# Fitting a minibinder to a Treponema HMA2 domain-containing protein

This site poses a problem of mixed chemistry. Oily side chains on a helical stretch, nearby strands and loops lie among charged and hydrogen-bonding groups, and a binder has to cover the first kind without leaving the second short of partners. The target is an HMA2 domain-containing protein from Treponema sp., and the binder is an 82-residue helical minibinder. All structures and binding effects here are computed, and none is measured.

Target sequence: MIITSFIPGRVRLRAKIFTDAELYVRAESIFKNSFGNAIKNYEYNPLNGSILIEYDSTKIPLENLMLRQDFFKKLNYQAEHFSAKNRDVIVTMLDELEKLLKEL

Starting binder: SLKALKSFFARLLISYVIALAEGPKESREEFKAYLEGQDPENFDFEKAVKKAEELGLKNTRAYRLLKAQYDFYKKEAAKEAQ

The predicted pose of the binder on its target:
């Protein structure tokens, strides 16, 4: 995952997994269901897997996300090495991400 | 990648601390100025924790989160040195 811009309340990131239509749709659903009340604007470019998110910093459950940093470290590693070989692992990790975020 | 993850959470935390604006006016304004002066790509959590302590901000949610990040990345750095 590459962060292309990040200022308070606004982040743009790019990841190869977001160029996979099914993985993107799954990730988008998880983010919007979990953080919908914090998201002010959400833009997606499927050609390069770029996502822009504008959000309310005070509505992010940051303490709870920090408790799960080991999970996010592992997910980021798999996303950085995305290929046909690890796609099923990433699908499983997105299912785990959904469960993790529902517990917040 | 660990550097990218560290920078991502540093930026989230800085944004969160500034938005919460905890503590006495002088302390929170000085801490905000300190954080805005830092490079998130090379953010030093240890110095940030010490700065918050110097400003009397140990009772804050921001301090607790900063310390948790310092402790986490301190452990990760020890693993990489092995």

Every swap is made in the binder, and each mutant is compared with the parent sequence, meaning the best design up to that point.

## 1. Positions 9 and 11

Does swapping phenylalanine 9 to tryptophan and arginine 11 to asparagine weaken binding?

Prediction: No, it strengthens it. Both positions lie in helix 1. Trp9 keeps the old ring's contacts with target Leu62, Leu65, Met66 and Gln69, reaches Phe72, and hydrogen-bonds to Gln69. Arg11 lies against target Phe6 and bonds to its backbone, whereas Asn11 touches Phe6 and Val11 and hydrogen-bonds to Tyr55 and the backbone of Ile7 and Arg10. Either swap could supply the gain, and both are carried forward.

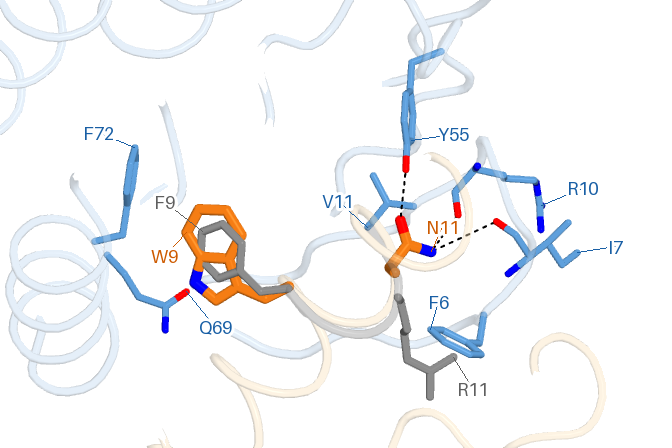
Phenylalanine 9 to tryptophan and arginine 11 to asparagine near target Phe6, Tyr55, Gln69 and Phe72, with old side chains gray, new ones orange and target residues blue. In every panel, a dashed line is a polar contact in that particular model; the text follows the consensus of the predictions, so the two can differ.

## 2. Positions 15 and 40

Is serine 15 to leucine, with proline 40 to valine, expected to raise or lower affinity?

Prediction: To lower it sharply, leaving no reliable bound structure. Ser15 in helix 1 sits against target Pro8 and hydrogen-bonds to Ser57 and the Gly9 backbone, while the loop residue Pro40 rests on target Phe6. Leucine adds bulk and lacks a hydroxyl, though losing the rigid proline may also matter.

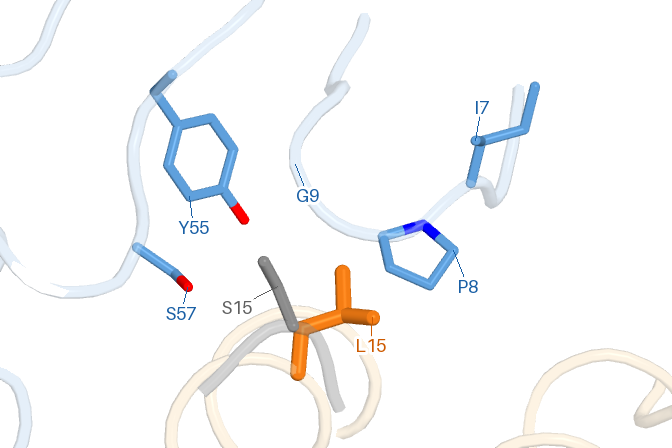
Serine 15 to leucine, overlaid on the parent's pose near target Pro8, Gly9 and Ser57.

## 3. Position 12

Does the leucine 12 to tyrosine mutant hold the target more tightly?

Prediction: Seemingly not; its grip loosens drastically, and its placement becomes uncertain. Leu12 in helix 1 fits against target Tyr55 and Leu62, where a longer, polar-tipped ring probably lacks room.

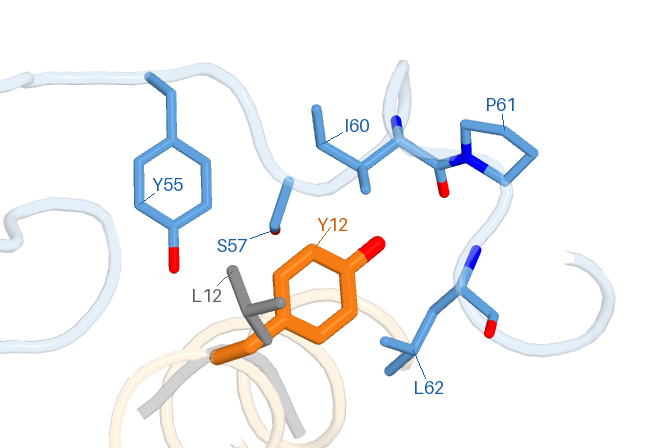
Leucine 12 to tyrosine, overlaid on the parent's pose near target Tyr55 and Leu62.

## 4. Position 9

Does tryptophan 9 to leucine make a weaker binder?

Prediction: Yes, far weaker, with no dependable binding geometry. Trp9 spans the target patch from Leu62 to Phe72. Leucine is oily too, but seems too small to cover what an aromatic ring does.

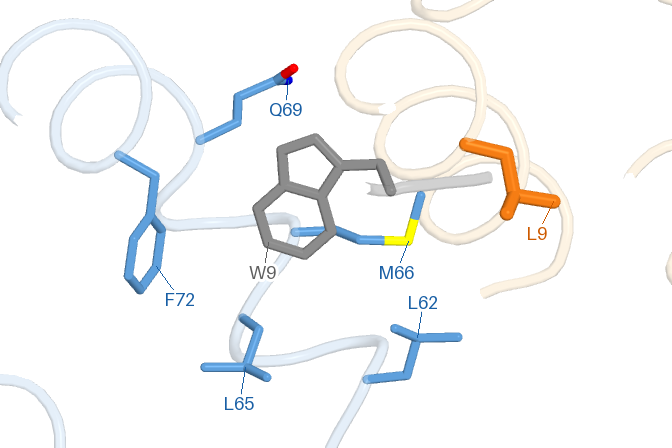
Tryptophan 9 to leucine beside target Leu62, Leu65, Met66, Gln69 and Phe72.

## 5. Position 16

Is tyrosine 16 to serine expected to enhance or reduce affinity?

Prediction: To reduce it greatly; the model cannot place this mutant reliably. Tyr16 in helix 1 covers target Leu62, and a small polar serine would likely leave that greasy surface exposed.

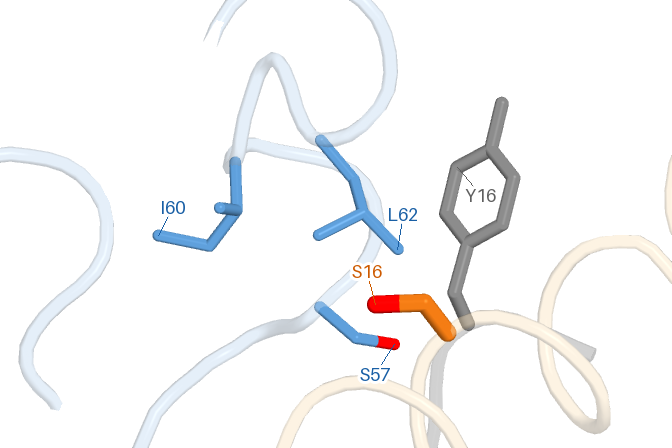
Tyrosine 16 to serine, overlaid on the parent's pose near target Ser57, Ile60 and Leu62.

## 6. Positions 15 and 73

Does serine 15 to alanine, with tyrosine 73 to arginine, tighten the hold?

Prediction: Seemingly not; the hold is much looser and the arrangement unresolved. Alanine removes the hydroxyl that Ser15 offers the target around Gly9 and Ser57. Tyr73 in helix 4 only grazes target Gln69, but a charge there might disturb the binder itself. The two effects cannot be separated.

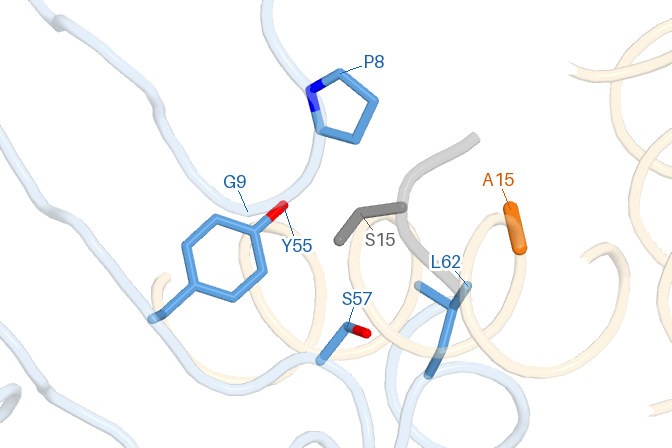
Serine 15 to alanine, overlaid on the parent's pose near target Pro8, Gly9 and Ser57.

## 7. Position 10

Does alanine 10 to histidine weaken binding?

Prediction: Yes, severely, and no convincing complex forms. Ala10 in helix 1 merely brushes target Phe6, so lost contact explains little. There may be no space for a ring.

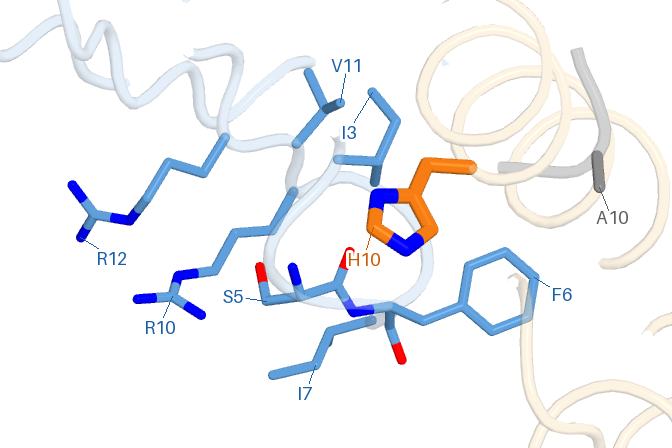
Alanine 10 to histidine, overlaid on the parent's pose near target Phe6 and Ile7.

## 8. Positions 8 and 65

Is phenylalanine 8 to threonine, with leucine 65 to histidine, expected to help or hurt affinity?

Prediction: To hurt it badly, leaving the binding mode in doubt. Phe8 in helix 1 meets target Ile3 and Leu13, and Leu65 in helix 4 meets target Glu63 and Met66. Both swaps make a hydrophobic contact more polar, and either could be responsible.

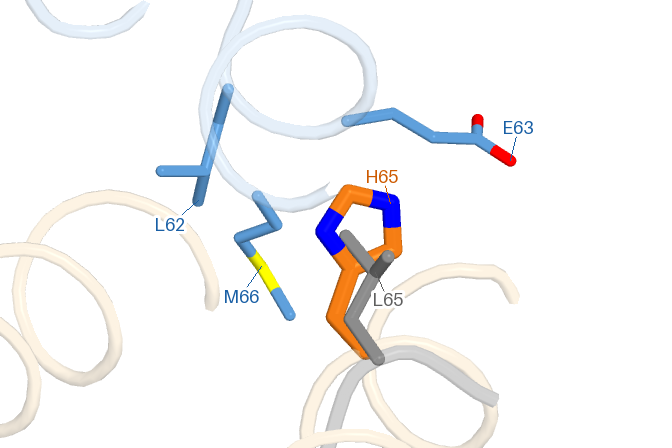
Leucine 65 to histidine, overlaid on the parent's pose near target Leu62, Glu63 and Met66.

## 9. Position 41

Does the glutamate 41 to leucine mutant grip more tightly?

Prediction: Seemingly not; its grip stays similar. This loop position trades a glancing touch on target Ile3 for packing against Phe6. The new contact brings no clear benefit, and the parent sequence stays.

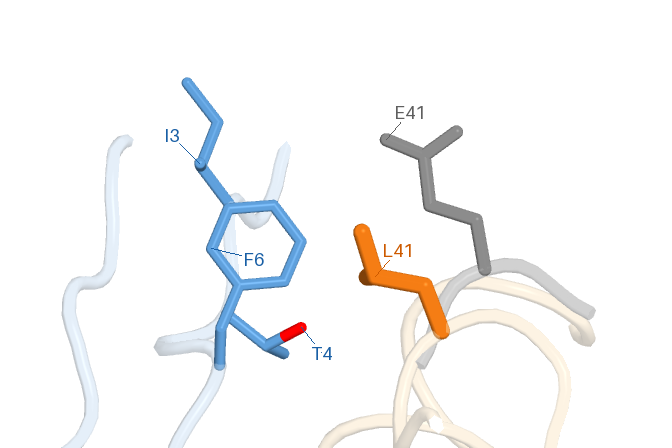
Glutamate 41 to leucine beside target Ile3 and Phe6.

## 10. Positions 9 and 14

Do tryptophan 9 to asparagine and isoleucine 14 to tryptophan make a weaker binder?

Prediction: Yes, a far weaker one that finds no trustworthy position. Asparagine gives up Trp9's broad hydrophobic coverage, which might suffice given the leucine result. A bulky ring replacing Ile14, which leans on target Phe6 from helix 1, could add crowding.

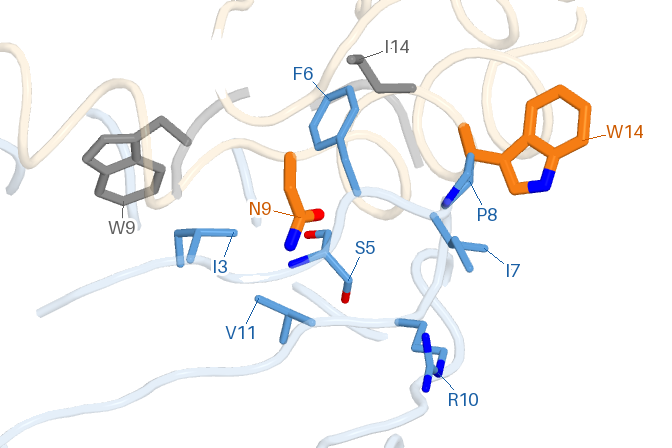
Tryptophan 9 to asparagine and isoleucine 14 to tryptophan, overlaid on the parent's pose, with target Phe6, Ile7 and Pro8 drawn.

## 11. Position 35

Is leucine 35 to tyrosine expected to be affinity-enhancing or affinity-reducing?

Prediction: Strongly reducing, with no settled complex. Leu35 in helix 2 makes no lasting target contact, so the interface offers no explanation. Tyrosine may upset the binder's own packing.

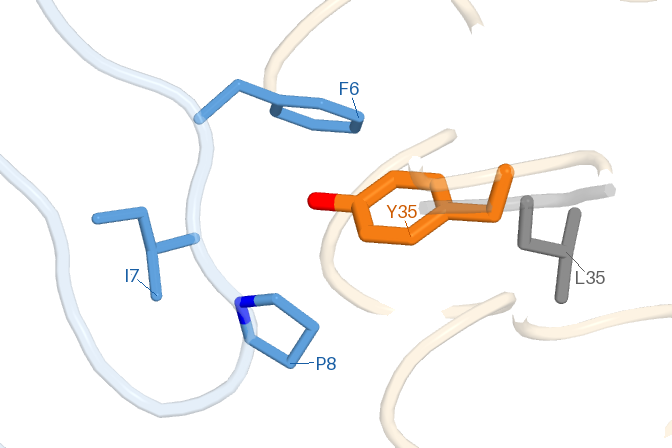
Leucine 35 to tyrosine, overlaid on the parent's pose, with target Phe6, Ile7 and Pro8 drawn.

## 12. Position 73

Does the tyrosine 73 to phenylalanine mutant hold on more tightly?

Prediction: Seemingly yes. Either ring only skims target Gln69. Elsewhere, binder Phe8 loses target Ile3 and Ser15 loses a hydrogen bond to target Ser57, so contacts do not account for the gain. Phe73 joins the parent sequence.

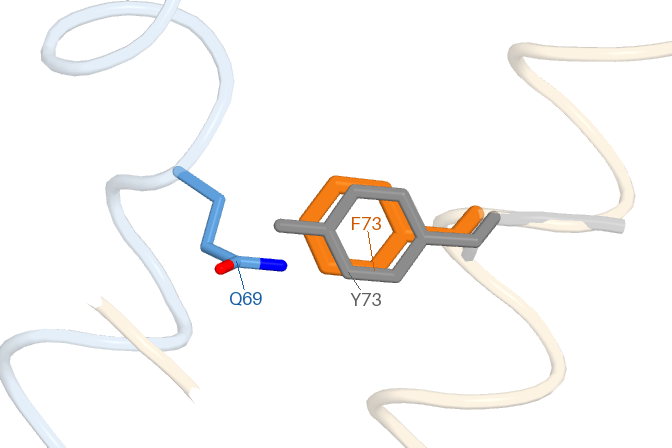
Tyrosine 73 to phenylalanine beside target Gln69.

## 13. Position 5

Does leucine 5 to phenylalanine weaken binding?

Prediction: No, it strengthens it. Leu5 in helix 1 reaches only target Lys73, while Phe5 also lies against Phe72 and Asn76, and binder Phe8 picks up target Val11. The broader packing apparently outweighs lost hydrogen bonds from binder Trp9 to target Gln69 and from the Ser1 backbone to target Asn76. Phe5 is kept.

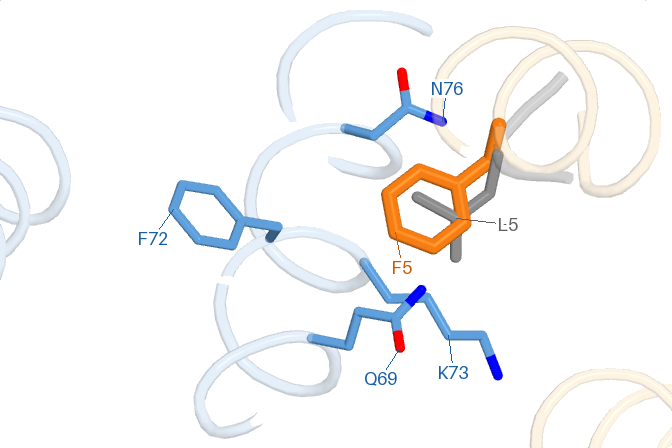
Leucine 5 to phenylalanine beside target Phe72, Lys73 and Asn76.

## 14. Positions 5 and 38

Is phenylalanine 5 to leucine, with glutamine 38 to phenylalanine, expected to raise or lower affinity?

Prediction: To lower it. Position 5 retreats to target Lys73 alone, and loop position 38 loses its faint touch on target Phe6. Undoing the previous swap probably explains the decline, although Phe38 may contribute.

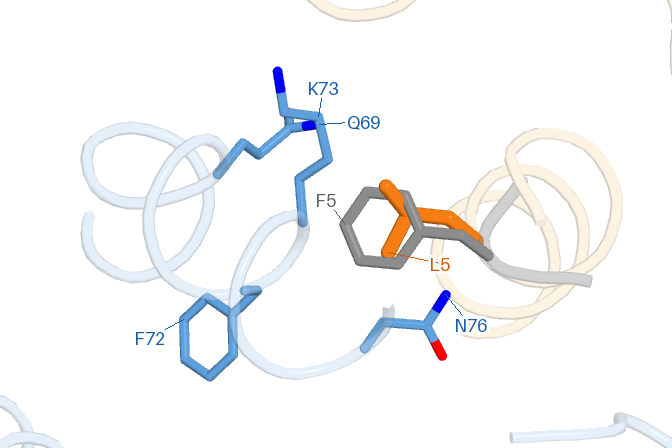
Phenylalanine 5 to leucine beside target Phe72, Lys73 and Asn76.

## 15. Positions 5 and 11

Does phenylalanine 5 to leucine, with asparagine 11 to arginine, give a tighter grip?

Prediction: Seemingly not; the grip is far looser and the docking unreliable. Besides the ring at position 5, the binder gives up Asn11, which bonds to target Tyr55 and the Arg10 backbone. Leu5 docks in the previous mutant, which casts suspicion on the long, charged arginine. Yet the starting binder docks with both residues, so context evidently matters.

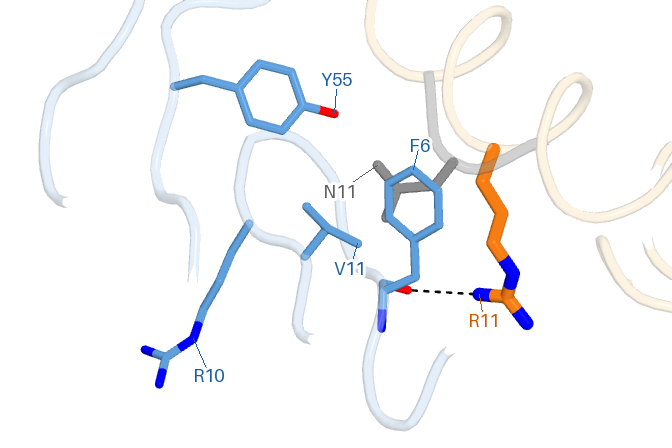
Asparagine 11 to arginine beside target Phe6, Arg10, Val11 and Tyr55.

## 16. Position 5

Does phenylalanine 5 to tryptophan make a weaker binder?

Prediction: Yes, much weaker. Trp5 retains target Phe72, Lys73 and Asn76, and adds packing and a hydrogen bond with Gln69, so its contacts do not explain the drop. Binder Phe8 moves from target Val11 to Met1 and Ile3, hinting that the larger ring shifts the helix.

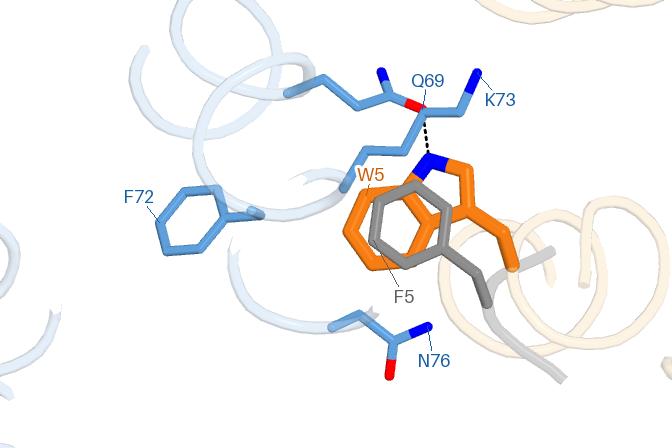
Phenylalanine 5 to tryptophan beside target Gln69, Phe72, Lys73 and Asn76.

## 17. Positions 4 and 51

Is alanine 4 to serine, with lysine 51 to valine, expected to enhance or reduce affinity?

Prediction: To enhance it. Ala4 in helix 1 hardly reaches target Glu80, whereas Ser4 hydrogen-bonds to it, though binder Leu12 loses contact with target Tyr55. Position 51 in helix 3 has no persistent target contact before or after. The new bond is a plausible cause, but an indirect effect of valine remains possible. Both swaps are kept.

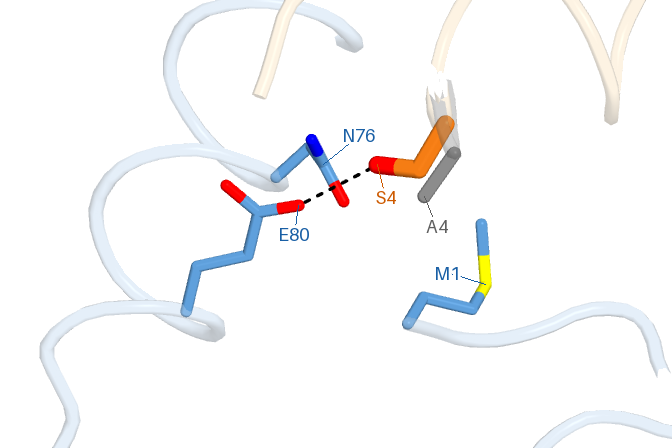
Alanine 4 to serine beside target Met1, Asn76 and Glu80.

## What this target wants

The best design is mutant 17, which carries Ser4, Phe5, Trp9, Asn11, Val51 and Phe73. It is predicted to bind far better than the start, with a confidently modelled interface.

Final binder: SLKSFKSFWANLLISYVIALAEGPKESREEFKAYLEGQDPENFDFEKAVKVAEELGLKNTRAYRLLKAQYDFFKKEAAKEAQ

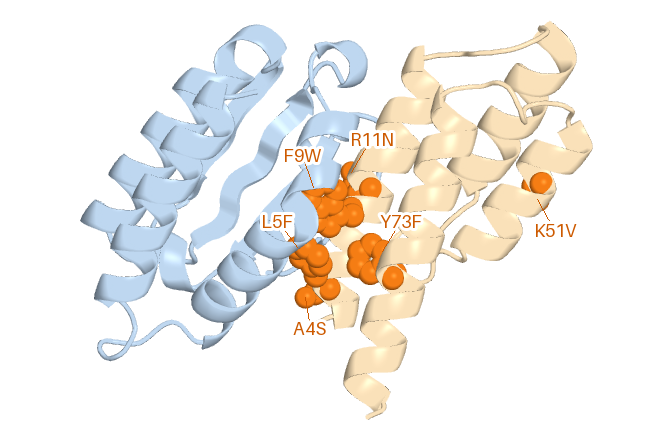
The final complex, with the target pale blue, the binder pale orange and side chains that differ from the start as orange spheres.

The predictions favor an interface carried by helix 1, with a broad aromatic at binder position 9 across target Leu62 to Phe72, and phenylalanine at 5, ahead of both leucine and tryptophan. Leu12 and Tyr16 suit target Leu62. With less certainty, since the evidence comes from paired swaps, they favor hydrophobic residues at 8 and 65 and compact polar ones at 4, 11 and 15, facing target Glu80, Val11 and Gly9 respectively. In helix 4, phenylalanine is preferred to tyrosine at 73.

They disfavor shrinking positions 9 or 16 and putting rings at 10, 12 or 35. Extra contacts alone do not ensure better predicted binding, and side-chain size appears to matter as much as chemistry.